Scientist: How does a small helical binder cover a surface where aromatic and aliphatic side chains lie among charged and polar ones? That is the problem posed by this RNA polymerase sigma factor from Bacillota.

The target sequence is MSFEELYQVYFQEIYLYLKSISRSESVAEEITQETFFKALKSIHSFDGSKDIRAWLFTIAKNTYFSYYKQNKRDTNFDPEGNSIILESKLIINEEAFKIHQFIHMMEEPYKEVFTLRTFGELPFEQIGLLFEKSSGWARVTYYRAKKKIIKYMEESGYEKY

The starting 63-residue minibinder is MSKLERLKREFPKKADLYFYVVIRLIVAGDSEDAEELRKEVERLKREMRKIVSERAKEIAKMM

Co-folded model of the target and the binder:
Amino acid sequence: MSFEELYQVYFQEIYLYLKSISRSESVAEEITQETFFKALKSIHSFDGSKDIRAWLFTIAKNTYFSYYKQNKRDTNFDPEGNSIILESKLIINEEAFKIHQFIHMMEEPYKEVFTLRTFGELPFEQIGLLFEKSSGWARVTYYRAKKKIIKYMEESGYEKY
Amino acid sequence: MSKLERLKREFPKKADLYFYVVIRLIVAGDSEDAEELRKEVERLKREMRKIVSERAKEIAKMM
Repeated sequence: MSFEELYQVYFQEIYLYLKSISRSESVAEEITQETFFKALKSIHSFDGSKDIRAWLFTIAKNTYFSYYKQNKRDTNFDPEGNSIILESKLIINEEAFKIHQFIHMMEEPYKEVFTLRTFGELPFEQIGLLFEKSSGWARVTYYRAKKKIIKYMEESGYEKY
Repeated sequence: MSKLERLKREFPKKADLYFYVVIRLIVAGDSEDAEELRKEVERLKREMRKIVSERAKEIAKMM
């Protein structure tokens, strides 16, 4: 599989996952680019018998953890989402802003499992592998996360659209 | 501004809208509103894929 093919198939899913957990357009773009750069350097050592999607998401997850740790040390604390939240609010209507905020503030593992399934489109088996858990665990965790989102939307008055 | 830079500016706008519409669809379930949301999800998916494909071509030219 060429770099162009890999990028075309998986960029969108990786970006959406990273945007959901970081809630930052610039972080999502930067870490997505780094993920594909790392993938290009490592593609020849990739075991072709394993799922390339799960492999890419592992790189993305690890790259984000490294970025978060480094930037927490290298910069004065600033509510990272605050300035980006303001920009998103100006671009996205208030309803979209609140939904984004709720999902971003969800407790792990619910936020990550939900975004991997919904936006990363990973099978529950592969999500389970990423967390060193079963596919059943991933399915239950996703269901619980989905219920939290639906309950929030109902309590916030979004039920009639 | 280069073509790649323009594409990098376009994608996040579609992605934010896609995120919102997908969540709205999950909440809508099987209601009448769900069909319209499904169509919008598919439309935004196609638009994002087009932008990503163009980005991939621009990056490949630099390789």

Colleague: The structures here are models, so every effect on binding is a prediction. Initially, the binder's first helix lies against target residues including Tyr15, Ile99, Phe114 and Phe119, while its second runs along Phe3, Tyr7 and Phe11. We compare each variant with the baseline, the best design so far.

Scientist: What happens to binding in the K8N/P12A/F19Y/R55M variant?

Colleague: It likely goes down, so the starting design remains the baseline. In the binder's second helix, Arg55 hydrogen-bonds to target Tyr7 and pairs with Glu29; methionine can do neither. Binder Tyr19 brings a hydroxyl into a largely hydrophobic patch, trading target Ile99 for Ser20. Asn8 and Ala12 rest against the target's Glu29 and Glu25. Positions 55 and 19 are plausible causes, but neither is isolated.

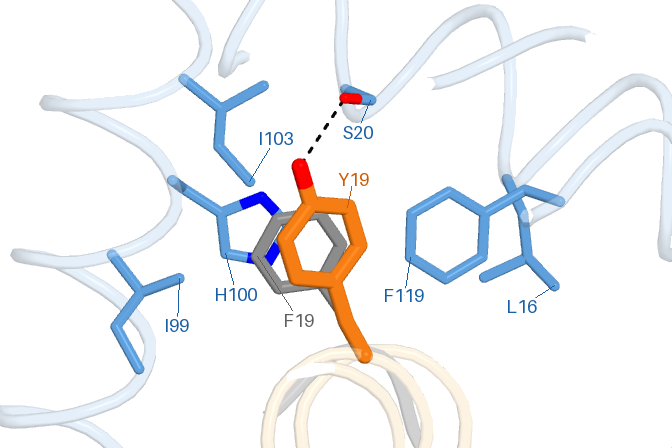
F19Y, with the old side chain gray, the new one orange, and target residues including Ser20, Ile99, His100 and Phe119 blue. In every panel, a dashed line is a polar contact in that particular model; the text follows the consensus of the predictions, so the two can differ.

Scientist: In which direction does F19I push binding?

Colleague: Upward, in the prediction, and it becomes the baseline. Binder Phe19 lies against target Ile99, His100, Ile103 and Phe119. Isoleucine keeps His100 and Phe119 but exchanges the others for Leu16 and Lys19. Binder Asp16 also gains a backbone hydrogen bond with target His100. I infer that a compact, branched hydrophobe lets the first helix seat better than a ring does.

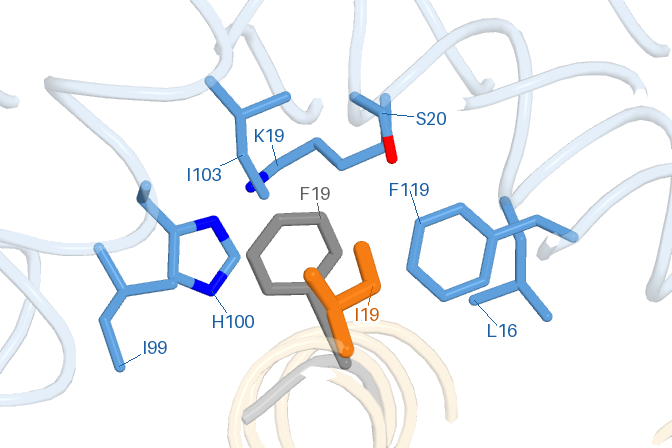
F19I among target Leu16, Lys19, Ile99, His100, Ile103 and Phe119.

Scientist: If we make A15G/D16S/I19A/Y20K, do we lose affinity?

Colleague: Yes, predicted affinity falls sharply. Binder Gly15 loses the contact with target Tyr15, Ser16 gives up the salt bridge to target Lys19, and Ala19 reaches only Phe119. Binder Tyr20 covers target Ile92, Glu95, Ala96 and Ile99, whereas lysine just grazes Asn93. Much of the first helix's contact disappears at once, so we cannot apportion blame.

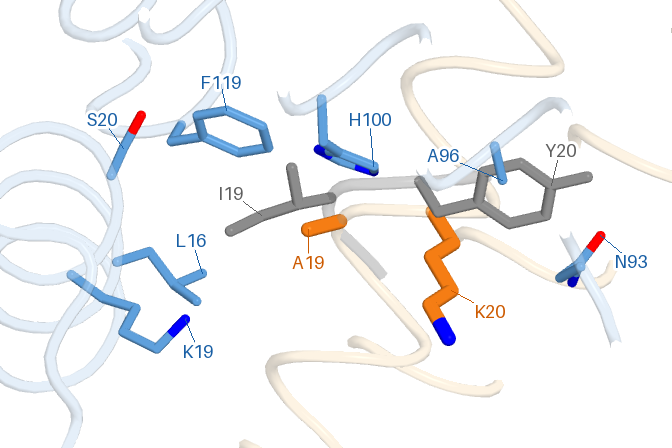
Y20K and I19A near target Leu16, Asn93, Ala96, His100 and Phe119.

Scientist: What happens to binding with P12A/Y20D/I23L/A56G?

Colleague: It likely goes up, and all four substitutions enter the baseline. Binder Asp20 gives up tyrosine's broad contact and its hydrogen bond to target Glu95, but bonds to His100. Leu23 keeps target Ile99, Ile103 and Phe114, exchanging Ile149 for His100 and Phe119. Ala12 still meets target Glu25, while Gly56 largely withdraws from Tyr7 and Gln8.

Nearby, binder Arg24 settles against target Asn93 and Ala96, and Val27 against Ile99, although binder Asp16 and Ile19 let go of His100. A better fit around that histidine could explain the gain, but no single substitution can take credit.

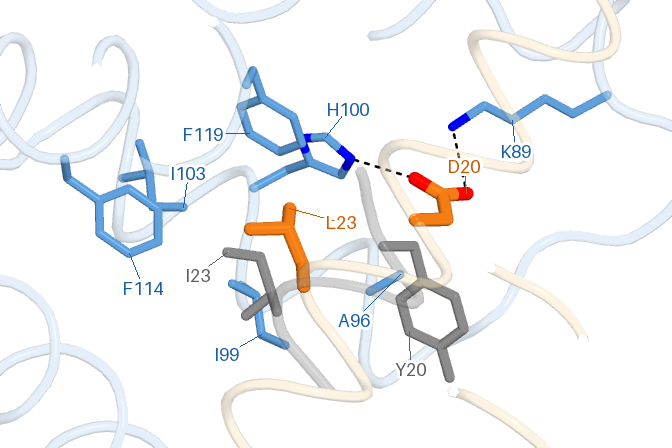
I23L and Y20D beside target Ala96, Ile99, His100, Phe114 and Phe119.

Scientist: In which direction does Y18D/R24H/R49N/R55L push binding?

Colleague: Steeply downward in the model, and the binder adopts a different pose. Asp18 puts a charge where tyrosine meets target Leu16. His24 and Asn49 make no lasting contact, losing the salt bridge to target Glu95 and the backbone hydrogen bond with Gln12, respectively. Binder Leu55 leaves target Tyr7, Phe11 and Glu29 for Leu130. With the whole binder repositioned, individual effects are obscured.

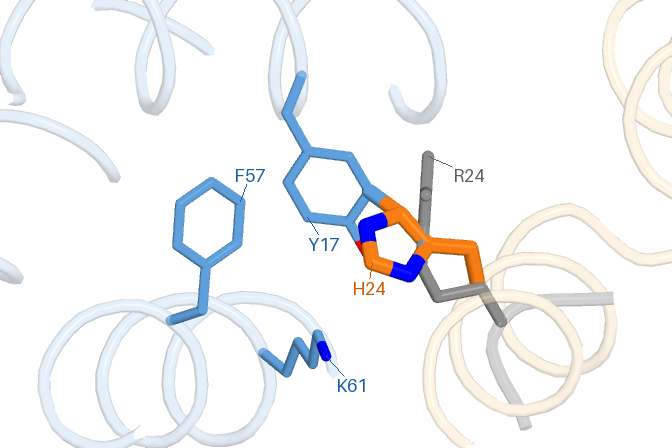
R24H, with the old binder laid onto the new pose, near target Tyr17, Phe57 and Lys61.

Scientist: If we make D33K, do we lose affinity?

Colleague: No, predicted affinity is kept, and the baseline stands. Binder Asp33, in the second helix, touches the target's terminal Tyr161. Lysine instead meets Lys160 and forms a salt bridge with Glu95. An exposed ion pair often barely repays the cost of shedding water, which may apply here.

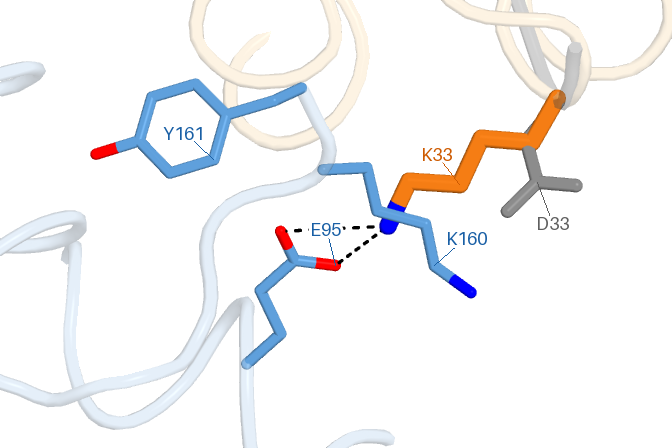
D33K with target Glu95, Lys160 and Tyr161.

Scientist: What happens to binding in the R24M variant?

Colleague: It likely stays put. Methionine loses binder Arg24's salt bridge but lies against target Glu95, Ala96 and Tyr158, and binder Val27 also reaches Tyr158. Packing may compensate for the charge. The earlier collapse involving R24H therefore probably reflects more than losing this salt bridge.

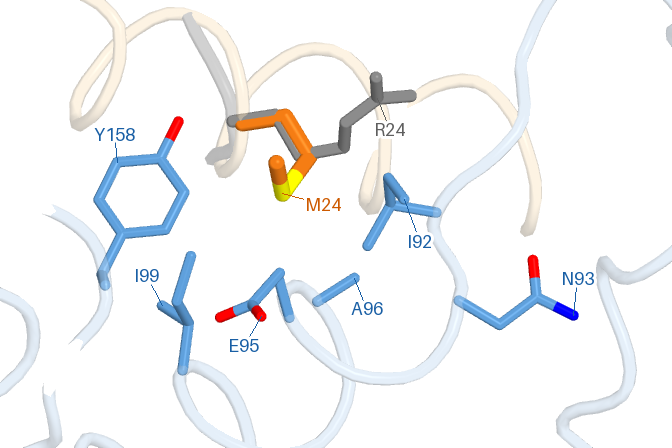
R24M near target Asn93, Glu95, Ala96 and Tyr158.

Scientist: In which direction does D20I/K45Q/R49L/S53E push binding?

Colleague: Downward, by prediction. Binder Ile20 still touches target Ala96 but cannot hydrogen-bond to His100. Gln45 loses the salt bridge to target Glu121, and Leu49 the backbone hydrogen bond with Gln12. The binder's Arg24 and Val27 also lose packing. New contacts from binder Glu53 and Ala60 to target Gln8 and Glu4 apparently cannot offset these combined losses.

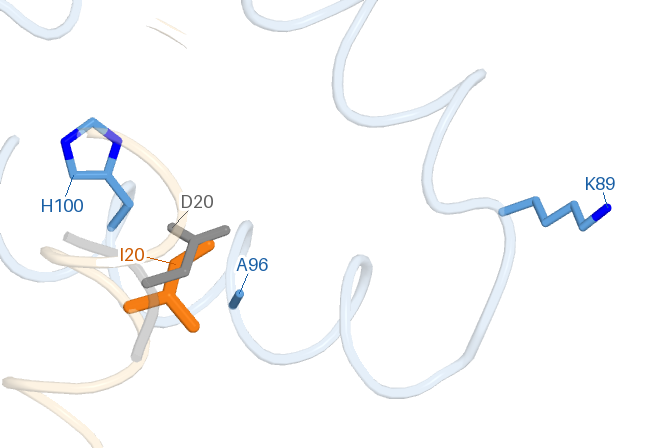
D20I beside target Lys89, Ala96 and His100.

Scientist: If we make K8R, do we lose affinity?

Colleague: No, it is expected to hold. Both side chains rest against target Glu29 from the binder's first helix, and both are long and positive, so the chemistry changes little. Binder Asp33 loses its contact with target Tyr161 without evident cost.

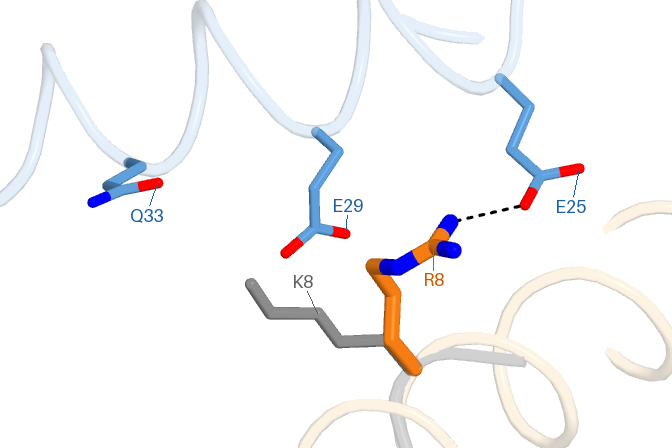
K8R near target Glu25, Glu29 and Gln33.

Scientist: What happens to binding with D16E?

Colleague: It likely stays about the same. Binder Asp16 forms a salt bridge with target Lys19, while the longer glutamate only brushes Lys19 and Lys89. Perhaps a negative charge near those lysines is enough, or the bridge contributes little.

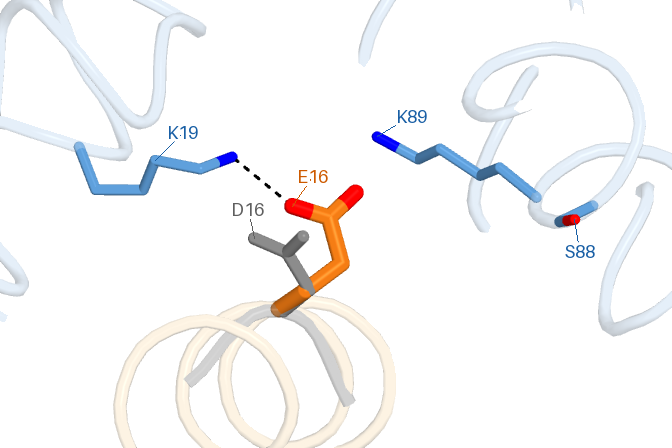
D16E with target Lys19, Ser88 and Lys89.

Scientist: In which direction does E32L/R49Q/V52N/I59F push binding?

Colleague: Far downward, according to the model. Binder Val52 nestles among target Tyr7, Gln8 and Phe11, but polar asparagine retains only Phe11. Binder Phe59 keeps target Phe3 and Tyr7 and adds Phe36 and Phe37, while Arg55 loses its hold on Tyr7. Gln49 preserves the backbone hydrogen bond with target Gln12, and loop residue Leu32 makes no stable contact. I suspect disruption around target Tyr7, from added polarity, added bulk or both.

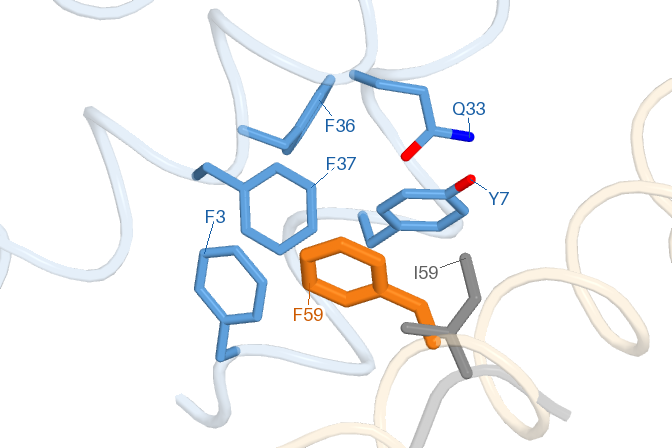
I59F among target Phe3, Tyr7, Phe36 and Phe37.

Scientist: If we make A60L, do we lose affinity?

Colleague: No, computed affinity holds level. Near the end of the binder's second helix, alanine hardly reaches target Glu4, while leucine lies against both Phe3 and Glu4. This added contact may be too peripheral to matter.

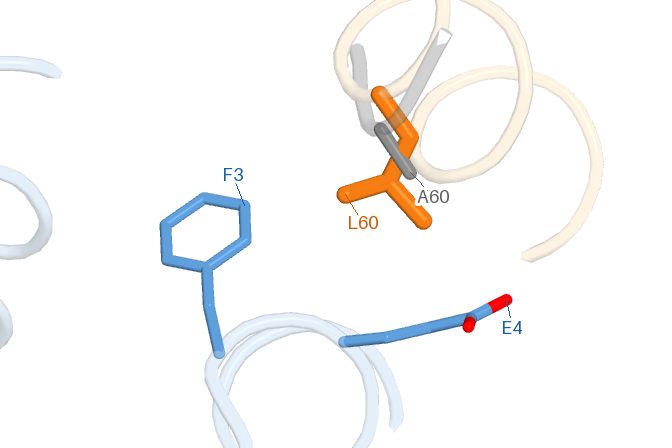
A60L beside target Phe3 and Glu4.

Scientist: What happens to binding in the I26M variant?

Colleague: It likely stays put. Late in the binder's first helix, methionine keeps isoleucine's contacts with target Phe114 and Lys146 and extends to Ile149. Binder Arg49 also gains a hydrogen bond to the backbone of target Val9. The contacts don't explain why these additions bring no gain.

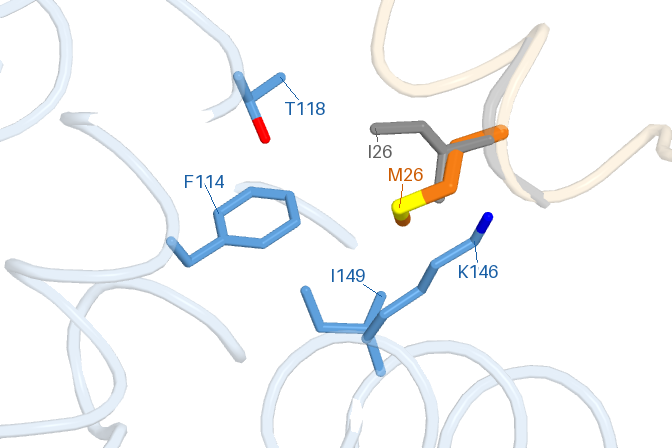
I26M near target Phe114, Thr118, Lys146 and Ile149.

Scientist: In which direction does I26L/S53V/E54K/I59V push binding?

Colleague: Nowhere much, in the prediction. Binder Leu26 adds target Ile149, Val53 makes a backbone hydrogen bond with Gln8, and position 54 stays clear of the target with either charge. Val59 retains target Phe3 and Tyr7, suggesting a smaller aliphatic residue suffices. Elsewhere, losses include binder Arg24's salt bridge and Val52's contact with target Tyr7, so gains and losses may cancel.

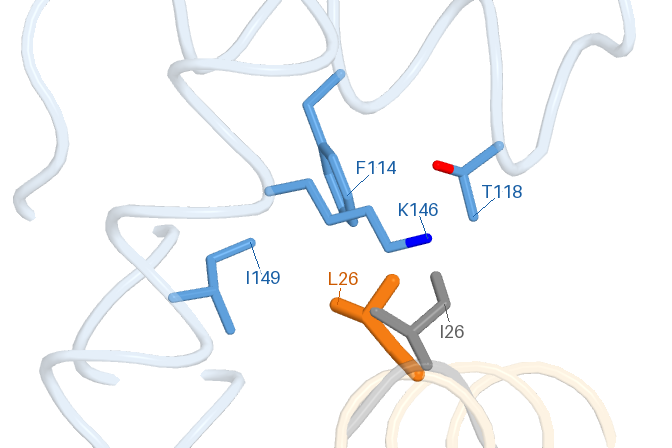
I26L, from the combined variant, with target Phe114, Thr118, Lys146 and Ile149.

Scientist: If we make K57V, do we lose affinity?

Colleague: No, it should be kept, as modelled. Binder Lys57 only skims target Glu4, and valine has no persistent partner, so there seems little to lose.

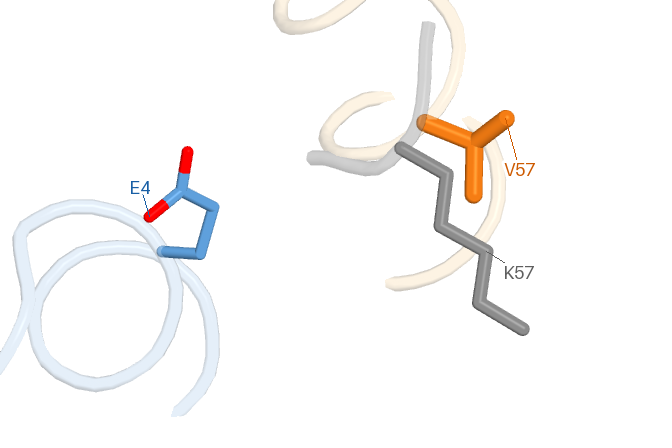
K57V near target Glu4.

Scientist: What happens to binding with S53Q?

Colleague: It likely changes little. Serine and glutamine both make only glancing contact with target Gln8, so extra length at this spot on the binder's second helix finds no new partner.

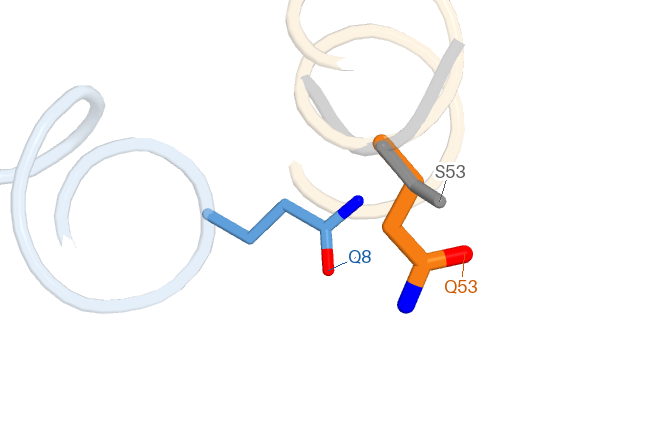
S53Q beside target Gln8.

Scientist: In which direction does I26L alone push binding?

Colleague: Neither way, by prediction. Leucine again adds target Ile149 to Phe114 and Lys146, while binder Arg24 loses its bridge to Glu95 and Asp33 leaves Tyr161. Together with the methionine result, this suggests position 26 accepts several similarly sized hydrophobes.

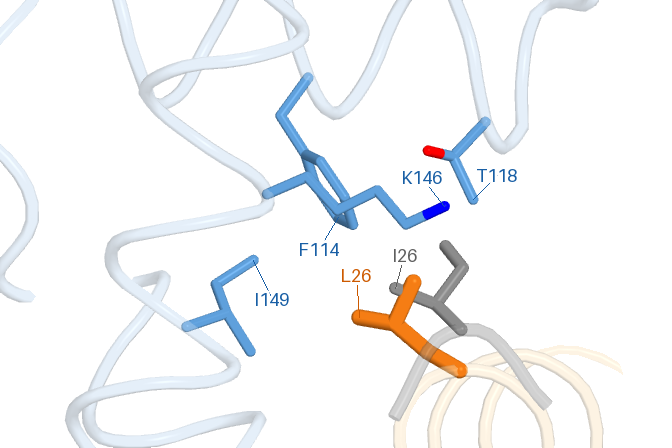
I26L alone, near target Phe114, Thr118, Lys146 and Ile149.

Scientist: Which design comes out best overall?

Colleague: The one carrying P12A/F19I/Y20D/I23L/A56G. It is predicted to bind far better than the start, with a confidently modelled interface.

Its sequence is MSKLERLKREFAKKADLYIDVVLRLIVAGDSEDAEELRKEVERLKREMRKIVSERGKEIAKMM

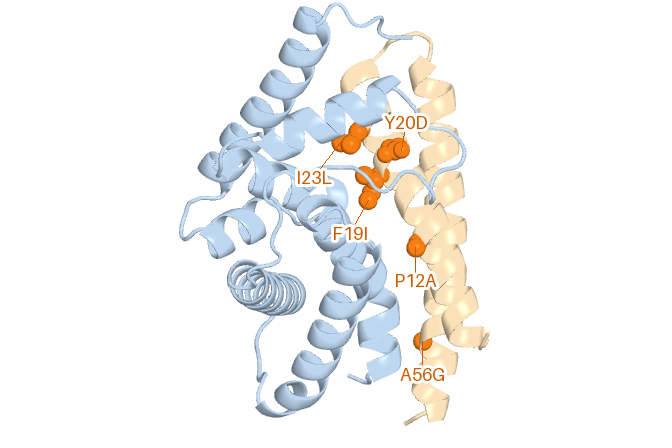
The final complex, with the target pale blue, the binder pale orange, and side chains that differ from the start as orange spheres.

Scientist: What does this target want from a binder?

Colleague: The predictions favor a well-fitted hydrophobic face on the first helix. Isoleucine at binder position 19, against target Leu16 and Phe119, has the clearest support. Leu23 continues that face toward target Ile99, Ile103 and Phe114, and position 26 takes isoleucine, leucine or methionine. Alongside, Asp20 offers a hydrogen bond to target His100, though its benefit, like Leu23's, appears only in combination. Binder Phe11, Ala15 and Tyr18 cover the region around target Tyr15 and Leu16.

On the second helix, the predictions favor modest aliphatic side chains at 52 and 59 around target Tyr7, with Arg55 bonding to that tyrosine and pairing with Glu29. Every variant replacing binder Arg55 is predicted to bind more weakly, though each includes other substitutions.

They argue against stripping down positions 15 to 20 together, and suggest caution with a charge at 18, a polar residue at 52, or a ring at 19 or 59. The single substitutions at binder positions 8, 33, 53, 57 and 60 bring no predicted gain, so fit at the center appears to matter more than extra contacts at the edges.